Mutations in an antibody Fv directed at an AsnC/Lrp ligand-binding domain

The target is a protein from Nitrososphaerota that contains the ligand-binding domain of an AsnC/Lrp transcription regulator, and the sequence used may represent only one domain of it.

Target sequence: MPTAYVMIACDYGQEEQVLEELKAIDRVIEARGTEGHYDIVAEIESKTIDEINTTVSEKIRRIDGVRSTLILLAQC

Starting Fv: VH: EVQLLESGGGLVQPGGSLRLSCAASGFDISGLSMSWVRQAPGKGLEWVSAIRGKEGSIYYADSVKGRFTISRDNSKNTLYLQMNSLRAEDTAVYYCAKVMSLSGAFFFWGQGTLVTVSS VL: DIQMTQSPSSLSASVGDRVTITCRASQSIGSYLNWYQQKPGKAPKLLIYAAKHAKSGVPSRFSGSGSGTDFTLTISSLQPEDFATYYCQQGYSNLLTFGQGTKVEIK

Here is the predicted structure of the unmutated complex.
Amino acid sequence: MPTAYVMIACDYGQEEQVLEELKAIDRVIEARGTEGHYDIVAEIESKTIDEINTTVSEKIRRIDGVRSTLILLAQC
Amino acid sequence: EVQLLESGGGLVQPGGSLRLSCAASGFDISGLSMSWVRQAPGKGLEWVSAIRGKEGSIYYADSVKGRFTISRDNSKNTLYLQMNSLRAEDTAVYYCAKVMSLSGAFFFWGQGTLVTVSS
Amino acid sequence: DIQMTQSPSSLSASVGDRVTITCRASQSIGSYLNWYQQKPGKAPKLLIYAAKHAKSGVPSRFSGSGSGTDFTLTISSLQPEDFATYYCQQGYSNLLTFGQGTKVEIK
């Protein structure tokens, strides 16, 4: 099944609540806090790449406090 | 560290008005989902109003629609509840809370401010 | 409006007991059901969101299950600090609603 890593930058003070919201998204396998330019990395696994893109656009980017996302499609 | 602090509660006569404030610290409220929830003495929780999403859509419970107005001032990082035409049944502790955008859960709550509507 | 009905309204149990509280929605709400704990004189706090996801820091004895209209909060081994009132709340509609609450008393 296709896998992607989504880098997520959060608005000031929103990292914890964004991390909690990510845990409730069905296709999100894992989400962890990071240090640096991005605040969170989320692992997404779905049947198709289109479903991955829909999850990011329709769910992740709609979470209050998400400033930006970067999708990294996993090879293999 | 995230904090919400309500203020502006007090004693008011029926028909009167009161404005509640909810000062946020540790995060920026602009573009976020926020809500007021109340609890009458000895009773359960009742949702009052919310401002939702980046578009700022506003919702009210039927019991307060037309009398209460939710708003926020992003420059002061503060959520407001303007309460007009107050009734005895509006007597409650009023909480503000941050709403999770997907689940609709009240993720973090203030400590509440008491509003008493009595002659 | 989506009505939320909790059962039971109150219960008494001993330390170590398994406690089950149910919540029924008047229509399907998917998995958009949240649970709160409130102790006397305190603000409520979120325990479980989206039916089954425990908020960080919530003890593992608390779990949630269900979807559609029927939901359950379970405390696997009741502790003295679990004396509180518990509320369910639907987040499906933009017009949010709570259950009437369940008071848990410890013998």
């Amino acid at each position: 099944m296709p896998t992607a890593y989504v880098m997520i930058a959060c608005d000031y003070g929103q990292e914890e609540q964004v991390l909690e919201e990510l845990k409730a998204i069905d296709r999100v396998i894992e989400a962890r806090g990071t240090e640096g330019h991005y605040d969170i990395v989320a692992e997404i696994e779905s049947k198709t790449i289109d479903e991955i893109n829909t999850t990011v656009s329709e769910k992740i980017r709609r979470i209050d406090g998400v400033r930006s996302t970067l999708i990294l499609l996993a090879q293999c | 560290e995230v904090q919400l602090l309500e203020s502006g509660g007090g004693l008011v006569q029926p028909g009167g008005s009161l404005r509640l404030s909810c000062a946020a610290s540790g995060f920026d409220i602009s573009g976020l989902s926020m809500s007021w929830v109340r609890q009458a003495p000895g009773k359960g929780l009742e949702w009052v109003s919310a401002i939702r999403g980046k578009e700022g859509s506003i919702y009210y419970a039927d019991s307060v629609k037309g009398r209460f107005t939710i708003s926020r001032d992003n420059s002061k990082n503060t959520l407001y509840l303007q309460m007009n035409s107050l009734r005895a049944e509006d007597t409650a502790v009023y909480y503000c809370a941050k709403v999770m955008s997907l689940s609709g859960a009240f993720f973090f709550w203030g400590q509440g401010t008491l509003v008493t509507v009595s002659s | 409006d989506i009505q939320m009905t909790q059962s039971p309204s109150s219960l008494s149990a001993s330390v170590g007991d398994r406690v089950t509280i149910t919540c029924r929605a008047s229509q399907s709400i998917g998995s958009y059901l949240n649970w709160y704990q409130q102790k006397p004189g305190k603000a409520p706090k979120l325990l479980i969101y989206a039916a089954k996801h425990a908020k960080s820091g919530v003890p593992s004895r608390f779990s949630g299950s269900g979807s559609g209209t029927d939901f359950t909060l379970t405390i696997s081994s009741l502790q003295p600090e679990d004396f509180a009132t518990y509320y369910c709340q639907q987040g499906y509609s933009n017009l949010l609603t709570f259950g009437q609450g369940t008071k848990v008393e410890i013998k």

Residues are numbered sequentially along each chain, not by an antibody scheme. Fv residues are marked heavy-chain or light-chain, and unmarked residues belong to the target. The site combines a largely polar, acidic helical surface (Q14, E16, Q17, E20, E21, K23, A24 and R62) with loop residues Y12, G13, I25, I63 and D64. All structures and changes in binding described here are computed, and none has been measured. Each mutant is built from, and compared with, the best design so far.

(1) Heavy-chain S103R replaces a CDR-H3 serine that only grazes E21. The mutant ranks about level with the starting design and is set aside. The arginine forms a hydrogen bond to the backbone of A24, but heavy-chain K54 loses its bond to the V66 backbone and heavy-chain S101 its contact with I63, so gain and loss may cancel.

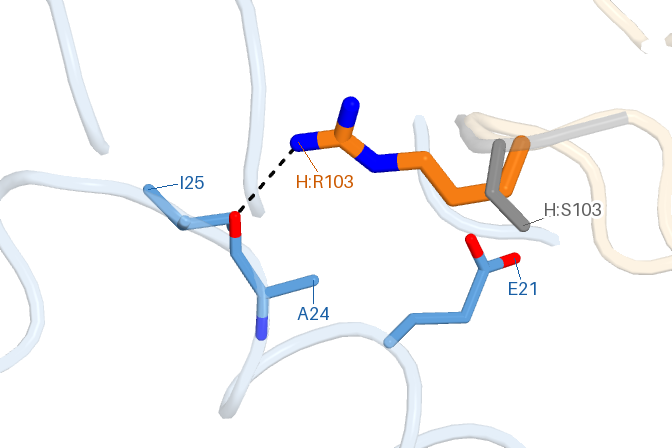
Heavy-chain S103R with E21, A24 and I25; in the close-ups the old side chain is gray, the new one orange and the target's residues blue. Only one of the repeated predictions is pictured each time, with dashes for its possible hydrogen bonds; the text counts only contacts that most of the models share.

(2) Heavy-chain L102V shortens a CDR-H3 leucine that rests against E21, I25 and I63 and bonds to E21 through its backbone. This is expected to hurt binding, and the leucine stays. Valine keeps the E21 contacts but reaches neither isoleucine, which probably leaves this hydrophobic patch uncovered.

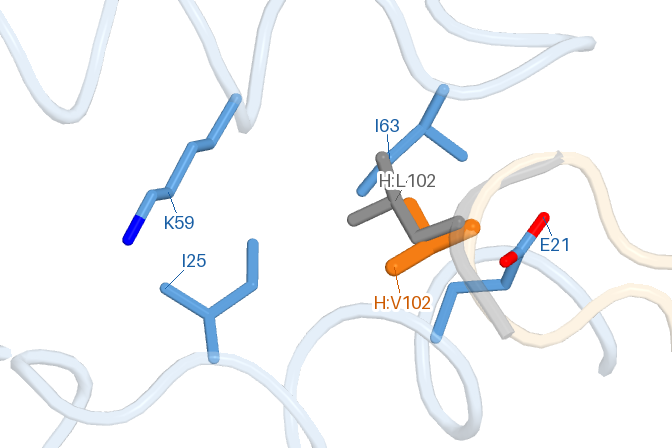
Heavy-chain L102V with E21, I25, K59 and I63.

(3) Light-chain K55H exchanges a CDR-L2 lysine that has only marginal contact with E20. The modelled interface improves, and the mutant becomes the best design so far. Histidine hydrogen-bonds to E20 and the backbone of heavy-chain S103 gains a bond to E21, although some contacts lapse, including that between the side chains of light-chain Y49 and E20. A compact, rigid donor seems to meet this carboxylate better than a flexible lysine does.

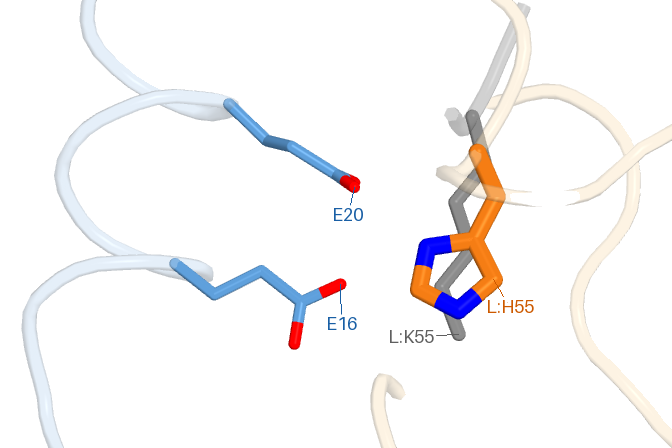
Light-chain K55H with E16 and E20.

(4) Heavy-chain G26L is combined with light-chain S56L. The glycine lies at the fringe of Y12 and G13, while the serine bonds to E20 through its backbone. The pair ranks lower and is dropped. Heavy-chain L26 remains peripheral, and light-chain L56 keeps the backbone bond while leaning on E16. Lost glycine flexibility or a nonpolar group beside an acid could be responsible, but the two are not separated.

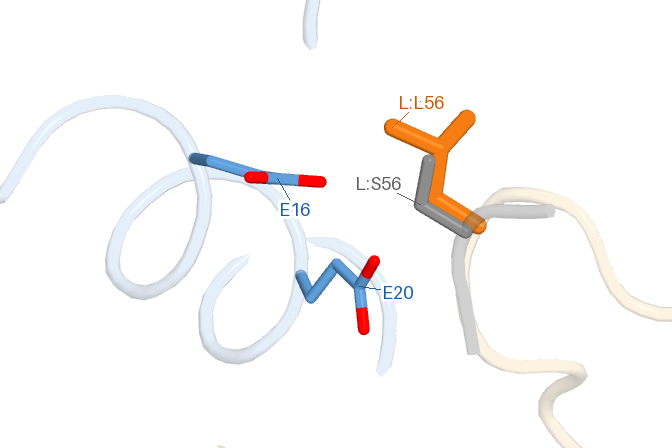
Light-chain S56L with E16 and E20.

(5) Heavy-chain G31N and K98N alter a glycine that skims D64 and a lysine that bonds to Q14 and lies along Q17. Predicted binding is essentially unchanged, and neither is kept. Heavy-chain N31 adds no firm contact, whereas heavy-chain N98 bonds to Q17 in place of Q14. One polar partner for these glutamines can apparently stand in for another.

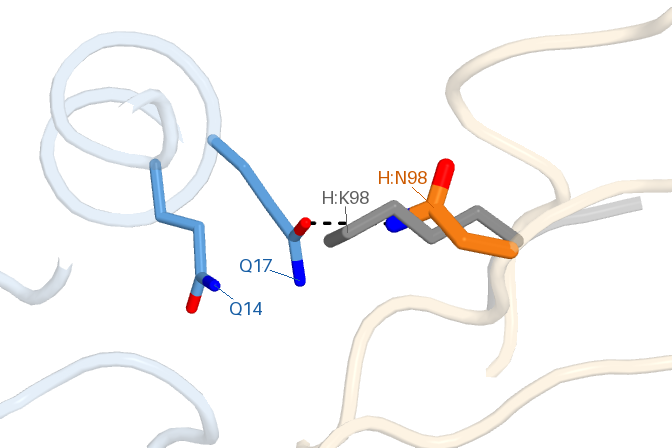
Heavy-chain K98N with Q14 and Q17.

(6) Heavy-chain K98F and L102N replace that same lysine and the leucine covering I25 and I63. The mutant ranks far lower and is discarded. No reliable bound arrangement emerges, so its contacts cannot be described. A ring unable to hydrogen-bond beside glutamines and an amide beside isoleucines are each plausible mismatches.

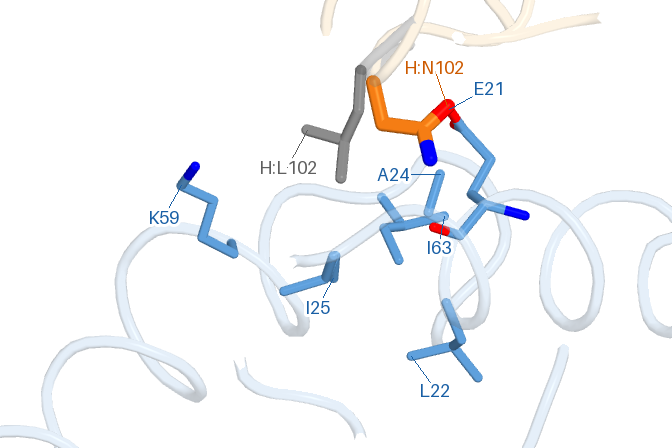
Heavy-chain L102N, overlaid on the earlier design's pose, with E21, L22, A24, I25, K59 and I63.

(7) Heavy-chain S33T comes with light-chain S93D. The first serine, in CDR-H1, holds D64 through backbone and side chain; the second, in CDR-L3, has no lasting contact with the target. Together the mutations are expected to help, and both are carried forward. Threonine preserves the D64 bonds, the aspartate stays clear of the target, and the side chain of heavy-chain S101 lets go of E21. These contacts do not explain the gain, which cannot be assigned to either mutation.

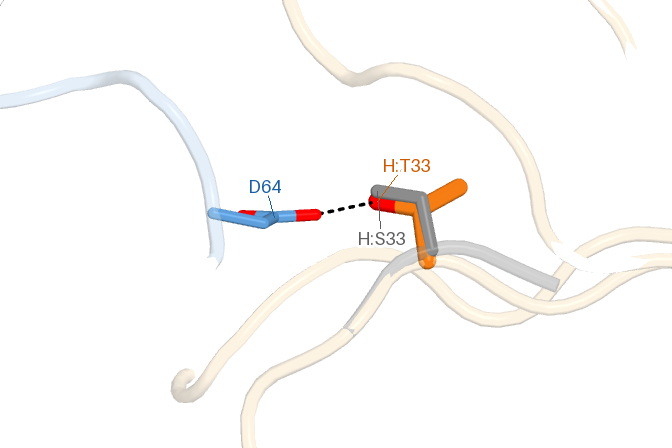
Heavy-chain S33T with D64.

(8) Heavy-chain G31F puts a large ring in place of the CDR-H1 glycine at the edge of D64. The modelled interface is neither better nor worse, so glycine is retained. Like asparagine earlier, phenylalanine hardly reaches D64, suggesting that side chains here point away from the site.

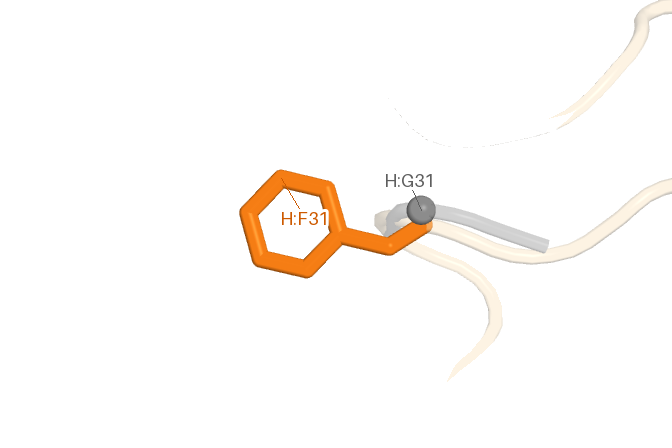
Heavy-chain G31F, with no target residue near enough to be drawn.

(9) Heavy-chain F107Y and light-chain S56R change a CDR-H3 ring lying against E16 and Q17 and the serine whose backbone bonds to E20. The ranking scarcely moves, and the pair is not adopted. Arginine keeps the backbone bond and forms a salt bridge with E16, while tyrosine contacts Q17 but no longer E16. The effects may offset each other, or an exposed salt bridge may simply be worth little.

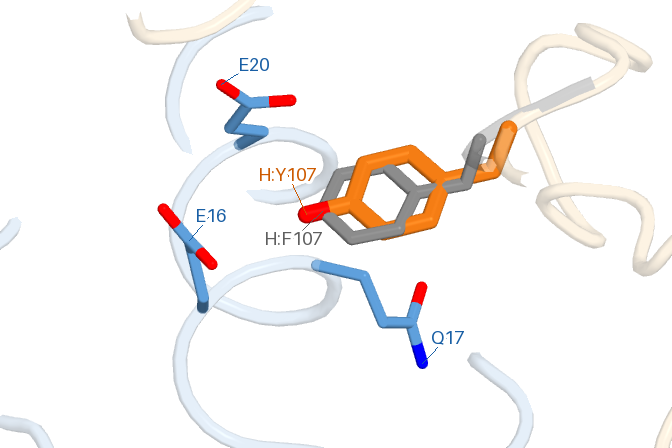
Heavy-chain F107Y with E16, Q17 and E20.

(10) Heavy-chain V99H and L102R replace a valine that brushes D64 and the leucine now nestled among E21, I25, K59 and I63. The modelled interface deteriorates sharply, and both are rejected. The Fv cannot be placed on the target with any certainty. A positive charge among the isoleucines and near K59 is a likely liability, although the histidine may also contribute.

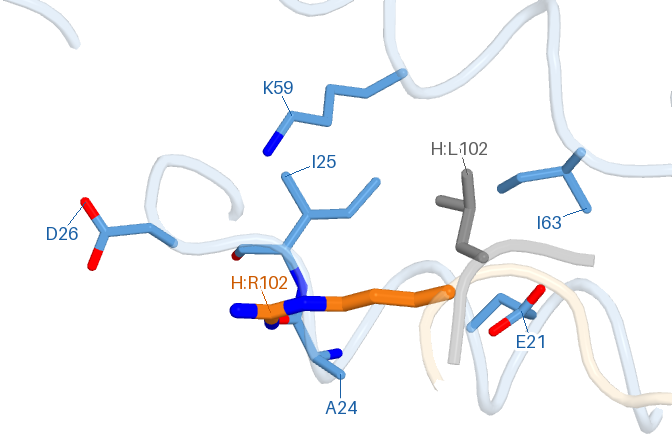
Heavy-chain L102R, overlaid on the earlier design's pose, with E21, A24, I25, D26, K59 and I63.

(11) Heavy-chain V99Y enlarges the same CDR-H3 valine near D64, this time alone. It is expected to hurt, so valine remains. The tyrosine bonds to Q17 only through its backbone, neighbouring residues gain contacts with Q17 and E21, and heavy-chain L102 no longer rests on E21. The contacts give no clear explanation, though the ring may crowd the loop.

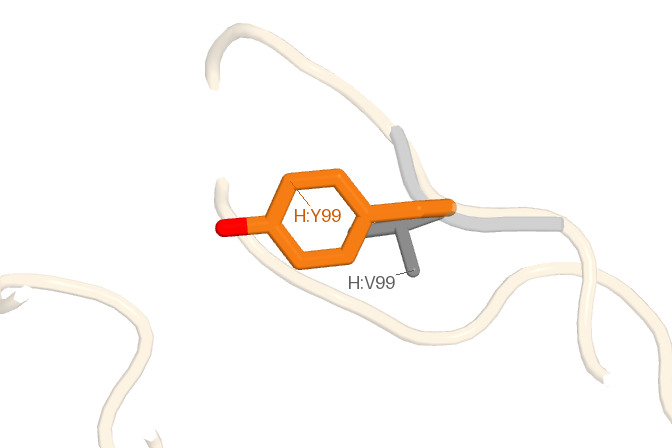
Heavy-chain V99Y, with no target residue near enough to be drawn.

(12) Heavy-chain F27R substitutes a CDR-H1 phenylalanine in loose contact with Y12, G13 and Q14. This mutant ranks much lower and is abandoned. Yet arginine lies against G13 and Q14 and bonds to the G13 backbone. Since added contacts do not account for the loss, the ring may matter mainly for supporting the shape of its own loop.

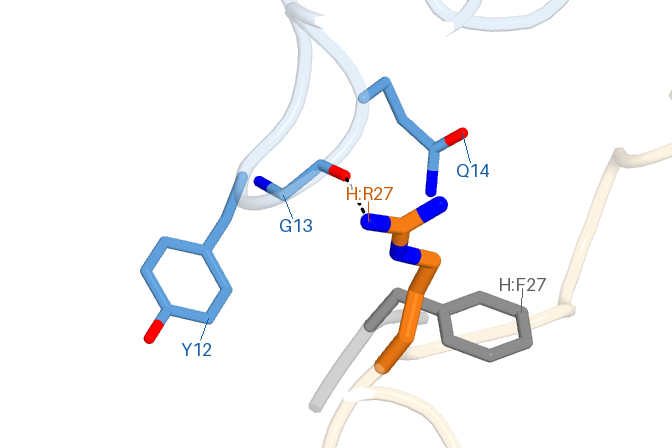
Heavy-chain F27R with Y12, G13 and Q14.

(13) Light-chain H55K restores the original lysine in place of the histidine bonded to E20. The reversal is expected to hurt considerably, and histidine is kept. Lysine again fails to engage E20 firmly, while heavy-chain K98 and S103 lose bonds to Q14 and E21, despite some gains elsewhere. This supports the inference that a well-placed donor counts for more here than positive charge.

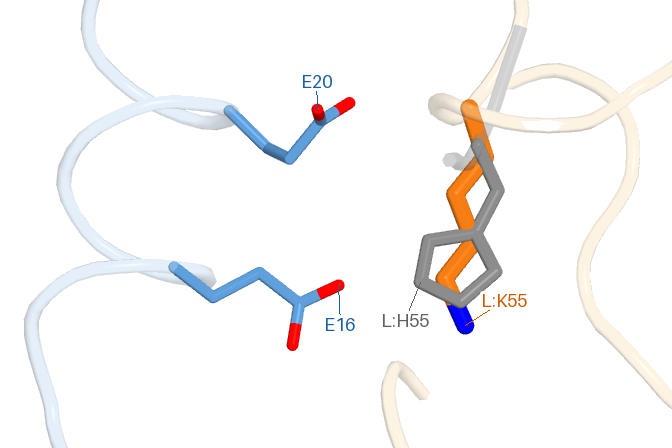
Light-chain H55K with E16 and E20.

(14) Heavy-chain L32T and S103T replace a CDR-H1 leucine lying against Q14 and D64 and a serine bonded to E21 through backbone and side chain. The mutant ranks higher and takes over as the best design so far. Heavy-chain T32 hydrogen-bonds to Q14, while heavy-chain T103 keeps only the backbone bond to E21. Heavy-chain K98 and the backbone of heavy-chain V99 also gain bonds to Q17. A small hydroxyl plausibly suits these polar surroundings better than leucine, but neither threonine is tested alone.

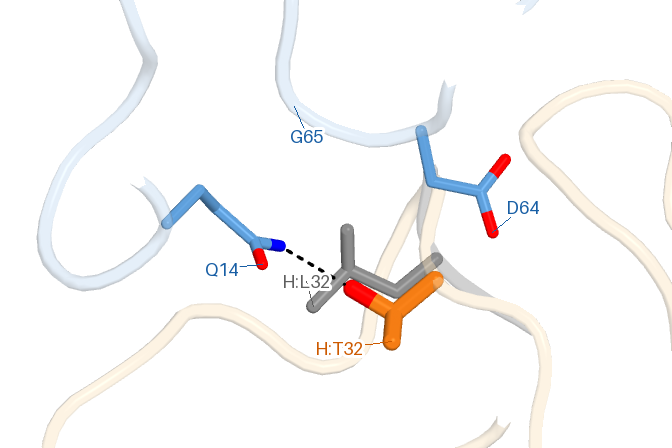
Heavy-chain L32T with Q14, D64 and G65.

(15) Heavy-chain F107L and light-chain H55K remove the ring spanning E16, Q17 and E20 and the histidine that bonds to and rests on E20. The modelled interface deteriorates, and neither is retained. Leucine reaches only Q17, lysine stays loosely associated with the acids, and CDR-H3 loses backbone bonds to Q17 and E21, despite new contacts nearby. The lysine is already unfavorable on its own, so the leucine's share is uncertain.

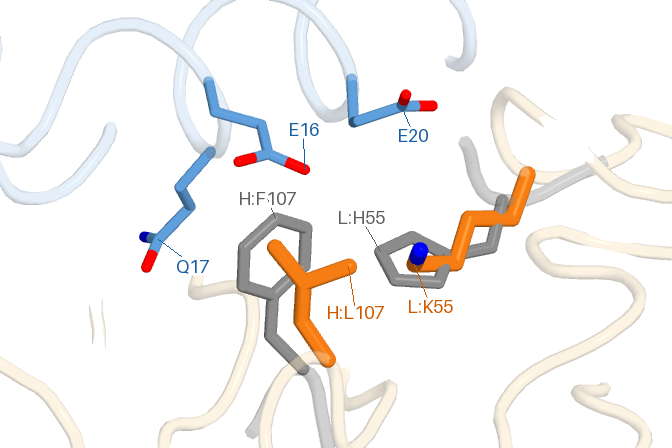
Heavy-chain F107L and light-chain H55K with E16, Q17 and E20.

(16) Heavy-chain S101M is paired with light-chain Y49W. The serine bridges E21 and the D64 backbone with hydrogen bonds, and the framework tyrosine lies over E20 and A24, bonding to the E20 backbone. The mutant ranks far lower and is not pursued. It yields no trustworthy model of the complex. Each mutation trades a hydroxyl for greater bulk, and either could disrupt the fit.

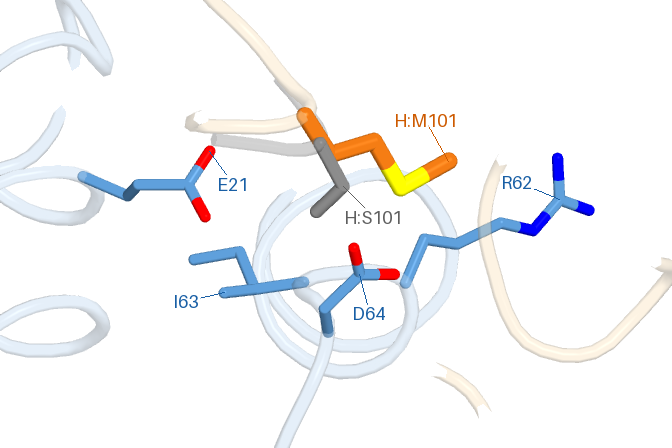
Heavy-chain S101M with E21, R62, I63 and D64.

The best design overall is mutant 14, which carries heavy-chain L32T, S33T and S103T and light-chain K55H and S93D. It ranks far higher than the starting Fv, and its interface is predicted with confidence.

Final Fv: VH: EVQLLESGGGLVQPGGSLRLSCAASGFDISGTTMSWVRQAPGKGLEWVSAIRGKEGSIYYADSVKGRFTISRDNSKNTLYLQMNSLRAEDTAVYYCAKVMSLTGAFFFWGQGTLVTVSS VL: DIQMTQSPSSLSASVGDRVTITCRASQSIGSYLNWYQQKPGKAPKLLIYAAKHAHSGVPSRFSGSGSGTDFTLTISSLQPEDFATYYCQQGYDNLLTFGQGTKVEIK

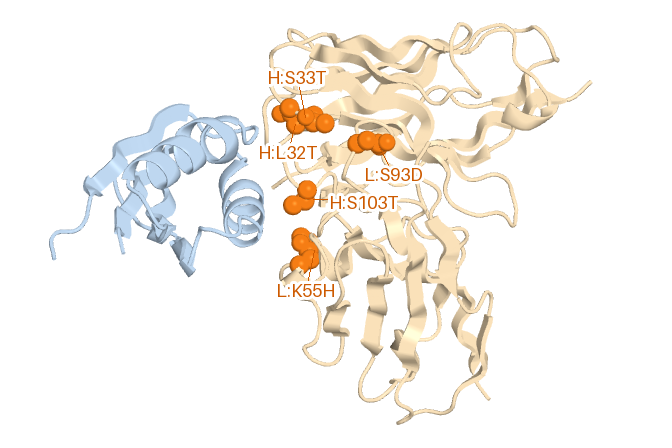
The whole final complex, with the target in pale blue, the Fv in pale orange and side chains that differ from the start as orange spheres.

For this target, the predictions favor compact hydrogen-bonding groups around a small hydrophobic patch. E20 is better served by histidine than lysine at light-chain 55, flanked by light-chain Y49 and the backbone of light-chain S56. E21 is held by heavy-chain S101 and the backbone of heavy-chain 101 to 103, and D64 by a small hydroxyl residue at heavy-chain 33. Q14 and Q17 suit polar partners, such as threonine at heavy-chain 32 and lysine at heavy-chain 98. Nonpolar coverage comes from heavy-chain M100 and F107 along the helix and from heavy-chain L102, which needs enough reach for I25 and I63.

The predictions argue against shortening heavy-chain L102, putting arginine at heavy-chain 27 or putting tyrosine at heavy-chain 99. On the weaker evidence of paired mutations, they also discourage polar residues at heavy-chain 102 and added bulk at heavy-chain 101 and light-chain 49. Although the site is acidic, none of the mutants that introduce arginine or lysine is expected to bind better.